User: The target is a DUF2147 domain-containing protein from Hyphomicrobiales: MIDLLASSIVAVFTGLLSGPSAMATPFGIWQRADAQIEARFYPCGDKLCARVTAAKDKTARVRSGTALIQSAAKTGHNMWEGPVLDIDSSRTVAGVITLQGSETLSLKGCTATVFCRIDTWHRVK

The starting design is a 67-residue minibinder: QEIPINAVEIYFADDITAEERAEAEDLAYDYLRKYPRFAENGEIELDITDRAQLERFKREMRALLAE

Structure prediction before any mutation:
């Protein structure tokens, strides 16, 4: 009576079998990997938008409601491009958003054209 | 709140000289010193694929650093 552990492993794989790539969406609540910023990603027409919902850094806390992504166009299967706010400099930079599965996305923001920061975000909801 | 200086991944096309690479790297690290939170949790990448990108990067970065 020992295959109960295998059943538990199968239950985990069942969650993966629900087709995460085919059902993956950029929309929802996401948190940057350092846990300092949380944002809602949502549809704005046929584009992708995002607004800050929470920020722990005191310099960024007063910016809840701030537009992080203002109308990024889909440019690939799991890729969007458009203006993104660099909160540290208050500058709009060229952004590339890449969905890397149902629970992870990459946000690349470039200043001076080729000097980029690449952030990992994790889904909260 | 200290940023490791070696956290930047830097790529240059083969025809960019060592002197040009050093100047571009100095500008990139000056920006990180001015905005240390820019690299706190992410990866920083500088990818210069030709001389036109190098010249644009230098011009734009100098303008940002002068602010």
């Amino acid at each position: 009576m020992i295959d109960l552990l295998a059943s538990s492993i199968v239950a985990v794989f069942t969650g993966l079998l629900s087709g995460p790539s085919a059902m993956a969406t950029p929309f929802g609540i996401w948190q940057r990997a350092d846990a300092q910023i949380e944002a809602r990603f949502y549809p704005c027409g046929d584009k992708l938008c995002a607004r800050v919902t929470a920020a722990k850094d005191k310099t960024a806390r007063v910016r809840s409601g701030t537009a992080l992504i203002q109308s990024a166009a889909k440019t690939g299967h799991n890729m969007w491009e458009g203006p993104v706010l660099d909160i540290d400099s208050s500058r709009t930079v060229a952004g590339v958003i890449t969905l890397q599965g149902s629970e992870t996305l990459s946000l690349k923001g470039c200043t001076a054209t080729v000097f980029c920061r690449i952030d990992t975000w994790h889904r909260v909801k | 709140q200290e940023i490791p200086i070696n956290a930047v991944e830097i790529y240059f096309a083969d025809d960019i000289t060592a002197e040009e690479r050093a100047e571009a790297e100095d500008l990139a690290y000056d920006y990180l010193r001015k905005y240390p939170r820019f690299a706190e949790n992410g990866e920083i990448e500088l990818d210069i694929t030709d001389r036109a990108q190098l010249e644009r990067f230098k011009r734009e970065m100098r303008a940002l650093l002068a602010e």

Where do they meet?

Reply: Binder strand 2 pairs with the target backbone from V114 to I118, while binder helices 1 and 3 surround target F115. Charged target residues, including D86, D88, R91 and R117, border this patch. All structures here are modelled, and the binding effects are computed from them, not measured.

User: Could L46D with E60D cost the binder some of its grip?

Reply: Yes, the predicted grip loosens greatly, so the starting design remains the current lead. Binder L46, on strand 2, rests against target V114 and F115, while binder E60, on helix 3, hydrogen-bonds to target T113. The variant has no reliable pose. Burying a charge at 46 is a plausible cause, but this trial cannot separate the swaps.

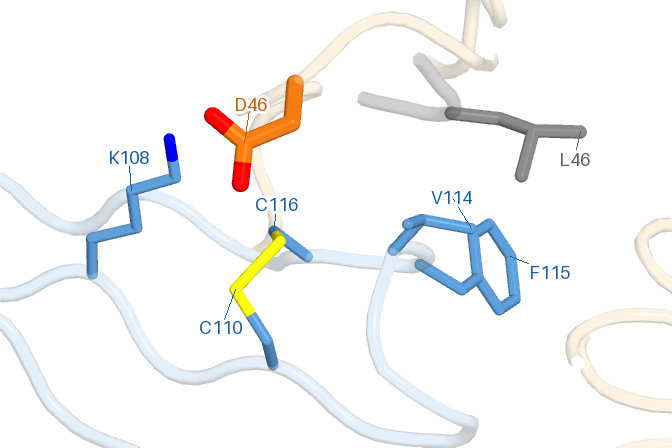
L46D is overlaid on the earlier pose near target V114 and F115, with the old side chain gray, the new one orange and target residues blue. Each close-up shows one of several predicted models, with close polar atoms joined by dashes; some don't hold up in repeat predictions, and the text doesn't count them.

User: Does binding survive R37M intact?

Reply: No, predicted binding weakens sharply. Binder R37, on helix 2, touches target T59 and forms a salt bridge with target D88. With methionine, the binder cannot be placed confidently, suggesting that positive charge matters here.

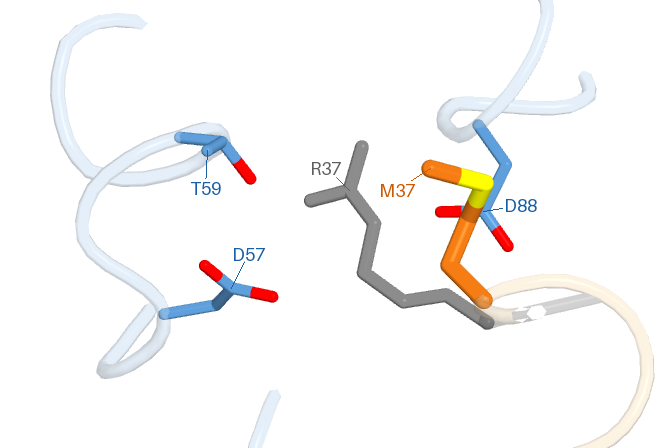
R37M is overlaid on the earlier pose near target D57, T59 and D88.

User: Does E60D alone reduce affinity?

Reply: No, predicted affinity is about the same, and the current lead stays. The shorter side chain gives up hydrogen bonding to target T113 but still touches A112. That tolerance points to L46D as the likely problem in the first trial.

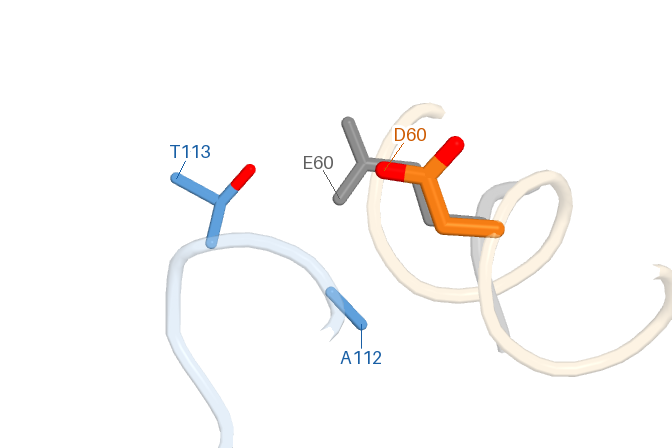
E60D is shown beside target A112 and T113.

User: Does the variant with Y31H and I48Y still hold on as well as before?

Reply: No, it is predicted to hold on far less well. Binder Y31, on helix 1, lies against target F115, whereas binder I48, on strand 2, only grazes target V114. No dependable pose emerges. Histidine may cover F115 poorly, or the new tyrosine may crowd the strand.

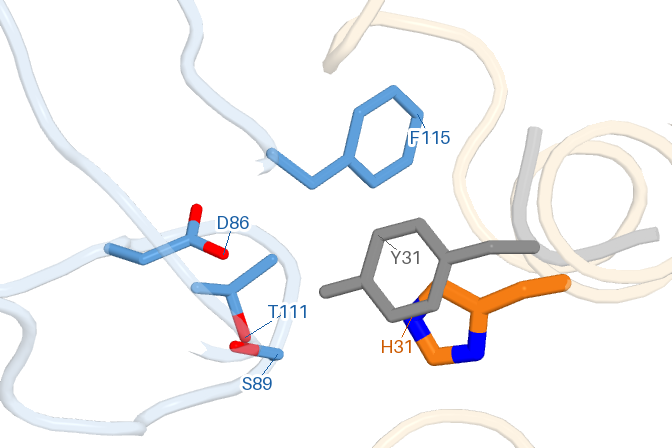
Y31H is overlaid on the earlier pose near target D86, S89, T111 and F115.

User: What do F38L and F57D together do to affinity?

Reply: They lower predicted affinity steeply, leaving the binding pose uncertain. Binder F38, on helix 2, leans on target D86 and R117, and binder F57, on helix 3, covers target A112, V114 and F115. Aspartate probably suits that nonpolar patch badly, though losing the ring at 38 may also hurt.

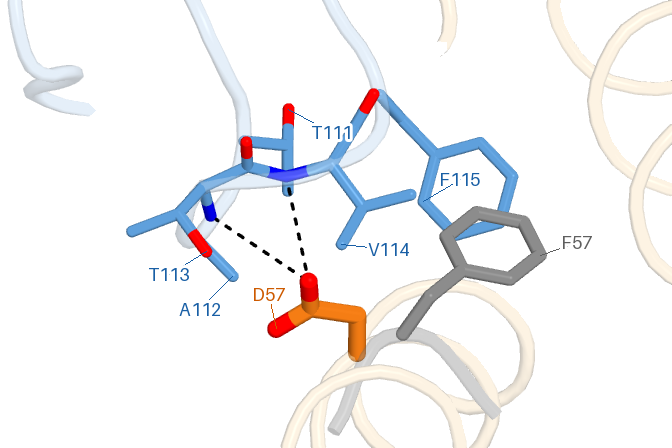
F57D is shown beside target A112, V114 and F115.

User: Is the variant with R37K and Q53Y a stronger binder than the current lead, or a weaker one?

Reply: Neither; it is predicted to bind about equally, so neither swap is kept. Lysine loses the salt bridge to target D88 but retains a positive charge nearby. On helix 3, tyrosine keeps glutamine's contact with target V114 and also reaches T113, with no net benefit from the pair.

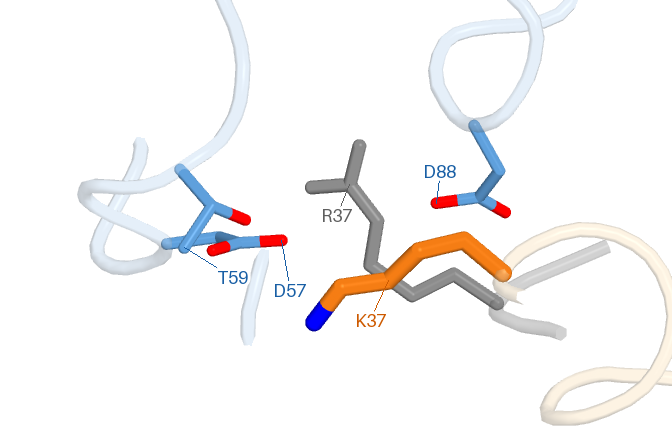
R37K is shown beside target D57, T59 and D88.

User: Could E45R cost the binder some grip?

Reply: No, the modelled grip stays much as before, as does the current lead. This strand 2 residue trades a salt bridge with target K108 for packing against I118. Its backbone hydrogen bond to target C116 persists, which may explain why reversing the charge is tolerated.

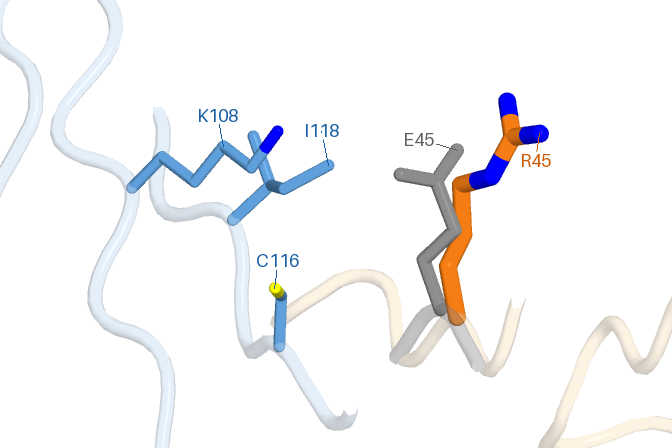
E45R is shown beside target K108, C116 and I118.

User: Does binding survive V8I intact?

Reply: Yes, and predicted binding improves, so V8I enters the current lead. Valine in this binder loop makes no consistent target contact. Isoleucine, one carbon larger, reaches target F115 and probably buries its ring more fully.

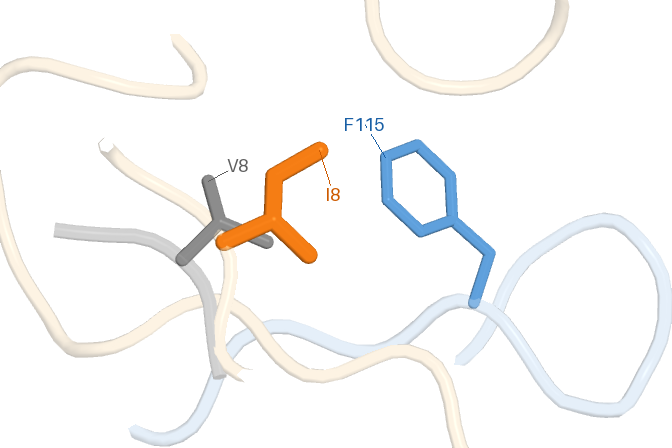
V8I is shown beside target F115.

User: Does D47L with L64E reduce affinity?

Reply: Yes, it reduces predicted affinity greatly. On helix 3, binder position 64 goes from glancing contacts to a salt bridge with target R91 and a hydrogen bond with T111. However, binder position 47 loses its backbone hydrogen bond to target V114. Disrupted strand pairing may outweigh the gains, though neither swap is isolated.

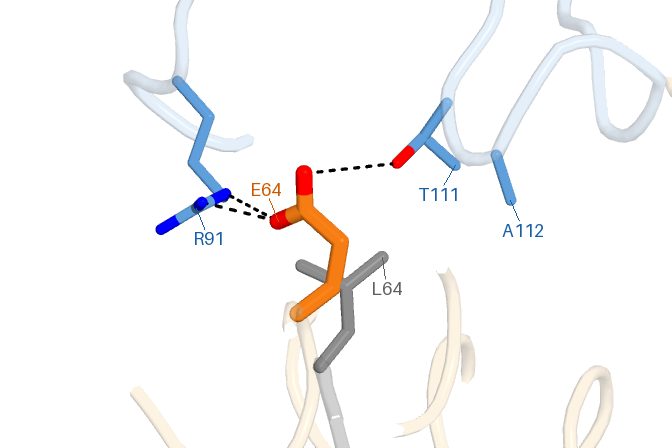
L64E is shown beside target R91, T111 and A112.

User: Does the variant with L32M and G42E hold on as well as the current lead?

Reply: No, it is expected to hold on less well. Methionine on helix 1 meets target F115 more fully than leucine does. Glutamate, replacing a loop glycine with little contact, forms a salt bridge with target R117 but approaches the target's acidic D34 and D119. Binder I8 and F38 also lose contacts, so repulsion or shifted packing could be responsible.

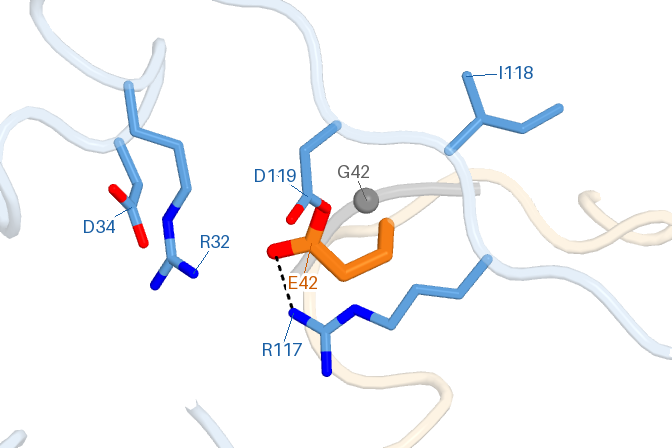
G42E is shown beside target D34, R117 and D119.

User: What do F57Y and L64I do to affinity?

Reply: They raise predicted affinity, and both join the current lead. Tyrosine preserves the aromatic packing against target A112, V114 and F115, while isoleucine settles against target R91, which leucine only brushes. Binder R56 loses its contact with target T113. Helix 3 may fit better overall, but neither swap can take sole credit.

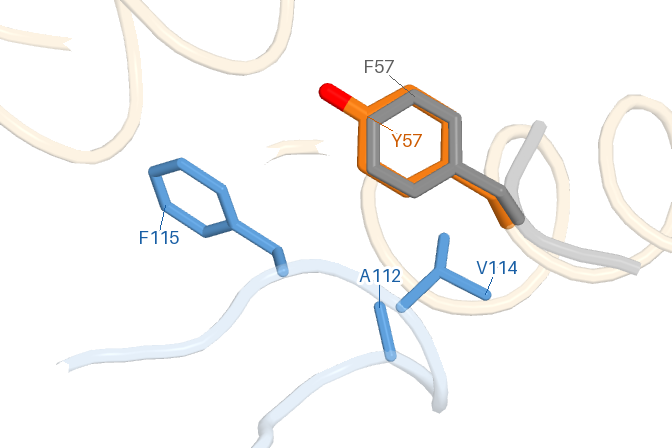
F57Y is shown beside target A112, V114 and F115.

User: Does R37K alone make a stronger binder or a weaker one?

Reply: Neither; computed binding is about equivalent, and arginine stays. Both side chains touch target D88 in this design. Given the methionine result, the position appears to favor a positive charge, which either can supply.

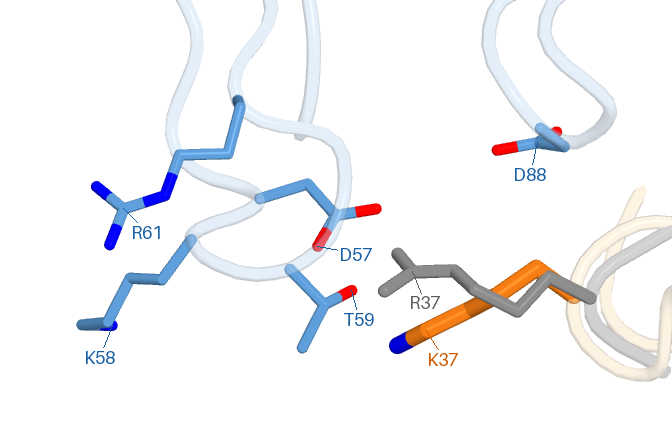
R37K is shown beside target D57, R61 and D88.

User: Could Y31R cost the binder some grip?

Reply: Yes, the predicted grip loosens greatly. Arginine forms salt bridges with target D86 and D88 and still touches F115, but tyrosine's contact with target T111 disappears, as does binder I64's with target R91. The new charge pairs apparently cannot replace the packing that the ring supports.

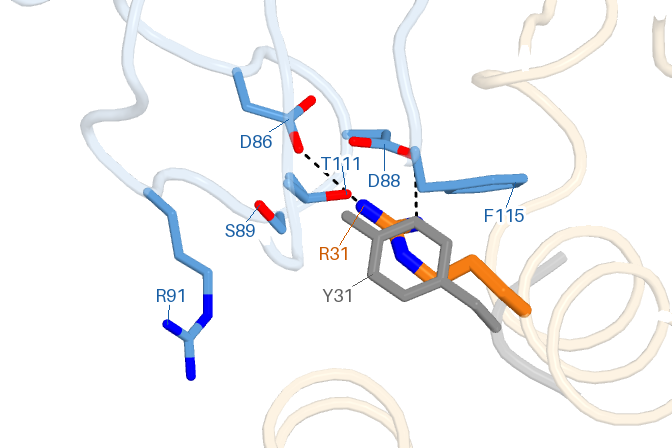
Y31R is shown beside target D86, D88, T111 and F115.

User: Does binding survive Y31Q with D47E intact?

Reply: No, predicted binding weakens. Glutamine retains contact with target F115 but loses T111, while glutamate preserves the backbone hydrogen bond to target V114. The missing ring at 31 is the likelier cause, though D47E may contribute.

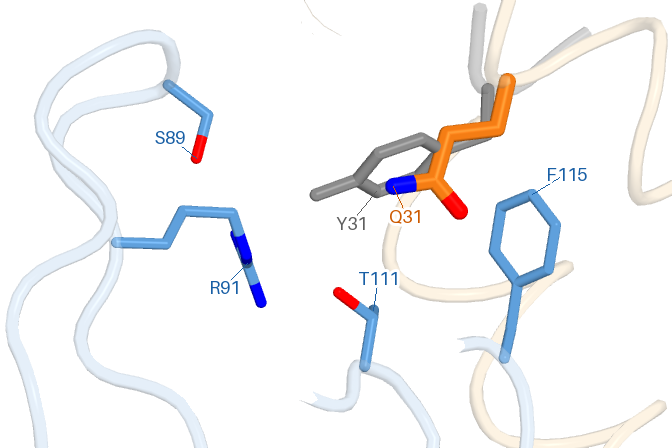
Y31Q is shown beside target T111 and F115.

User: Does E67R reduce affinity?

Reply: Yes, it reduces computed affinity. Glutamate at the binder's C-terminus forms a salt bridge with target R91, whereas arginine finds no lasting partner. Losing that attraction probably explains the drop, although binder R37 also shifts its contacts.

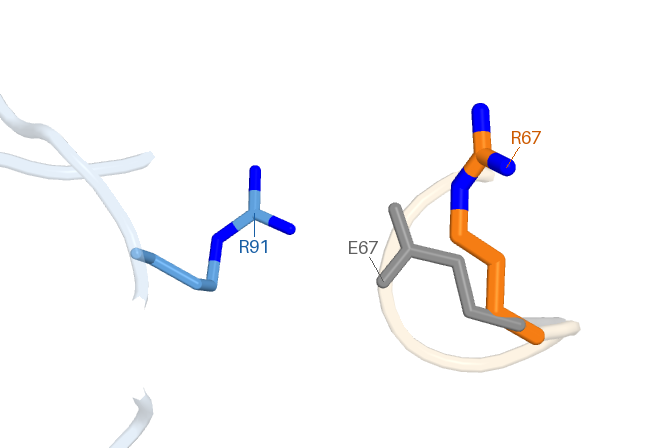
E67R is shown beside target R91.

User: Does the L46Y variant hold on as well as before?

Reply: No, it is predicted to hold on less well. Tyrosine keeps leucine's contact with target F115 but not V114. Binder D47 loses its backbone bond to target V114, and binder I8 leaves target F115. Despite added contacts from helix 2, the larger ring seems to disturb the fit around the strand.

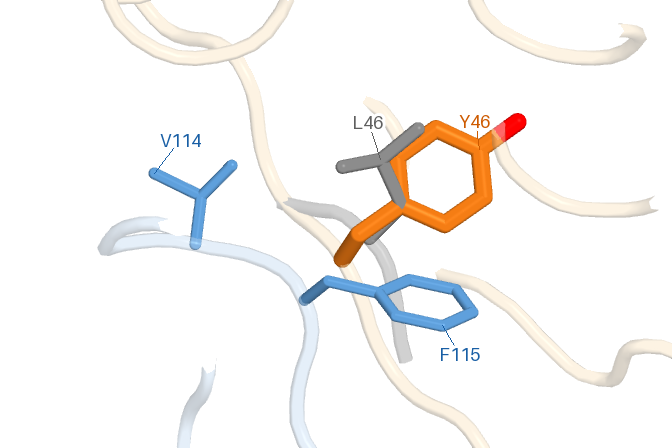
L46Y is shown beside target V114 and F115.

User: What does I8Y do to affinity?

Reply: It lowers predicted affinity. Tyrosine merely skims target F115, where isoleucine packs against it. With valine apparently too short and tyrosine perhaps too bulky, this loop position seems to need an intermediate size.

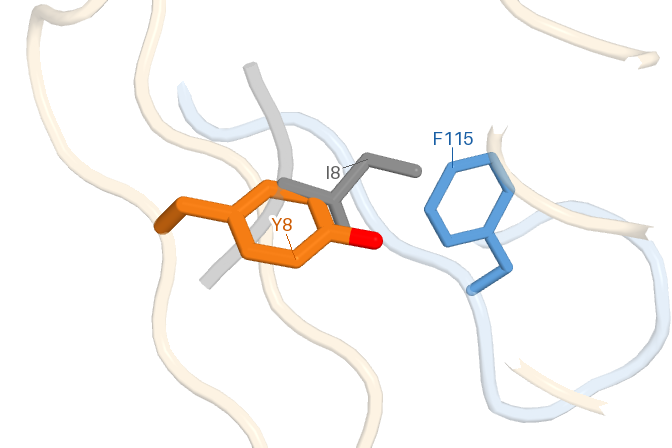
I8Y is shown beside target F115.

User: Is the Y35W variant a stronger binder than the current lead, or a weaker one?

Reply: It is predicted to be stronger and becomes the current lead. Tryptophan in this binder loop keeps tyrosine's packing against target S89 and R91 and adds a hydrogen bond to the S89 backbone, presumably through its ring NH. Binder Y31 also gains contact with target R91, and binder N41 with target R32 and D119, which may help.

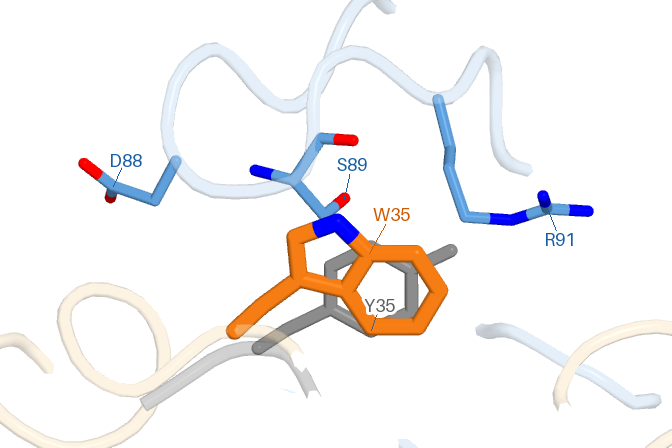
Y35W is shown beside target D88, S89 and R91.

User: Which design is best overall?

Reply: The one carrying V8I, Y35W, F57Y and L64I, which has a confidently modelled interface and is predicted to bind far better than the start: QEIPINAIEIYFADDITAEERAEAEDLAYDYLRKWPRFAENGEIELDITDRAQLERYKREMRAILAE

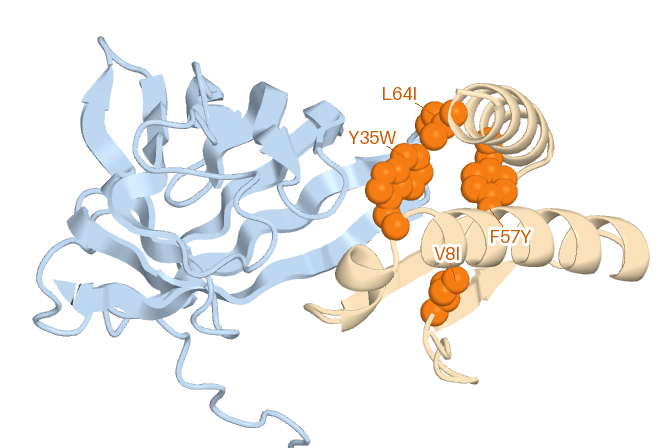
The final complex shows the target in pale blue and the binder in pale orange, with side chains that differ from the start as orange spheres.

User: What does this target want from a binder?

Reply: The predictions favor backbone pairing through binder positions 43, 45 and 47, together with a snug, largely nonpolar enclosure for target F115. On the binder, that means isoleucine at 8, leucine at 46, tyrosine at 31 and an aromatic ring at 57. Around the rim, they favor tryptophan at 35, a positive charge at 37 and glutamate at 67. Binder F38 and I64 also pack there, though neither is tested alone.

They argue against charges in the nonpolar core, oversized rings at binder positions 8 and 46, and a positive residue at 67 facing target R91. New salt bridges appear to be a poor trade when packing or strand pairing is lost.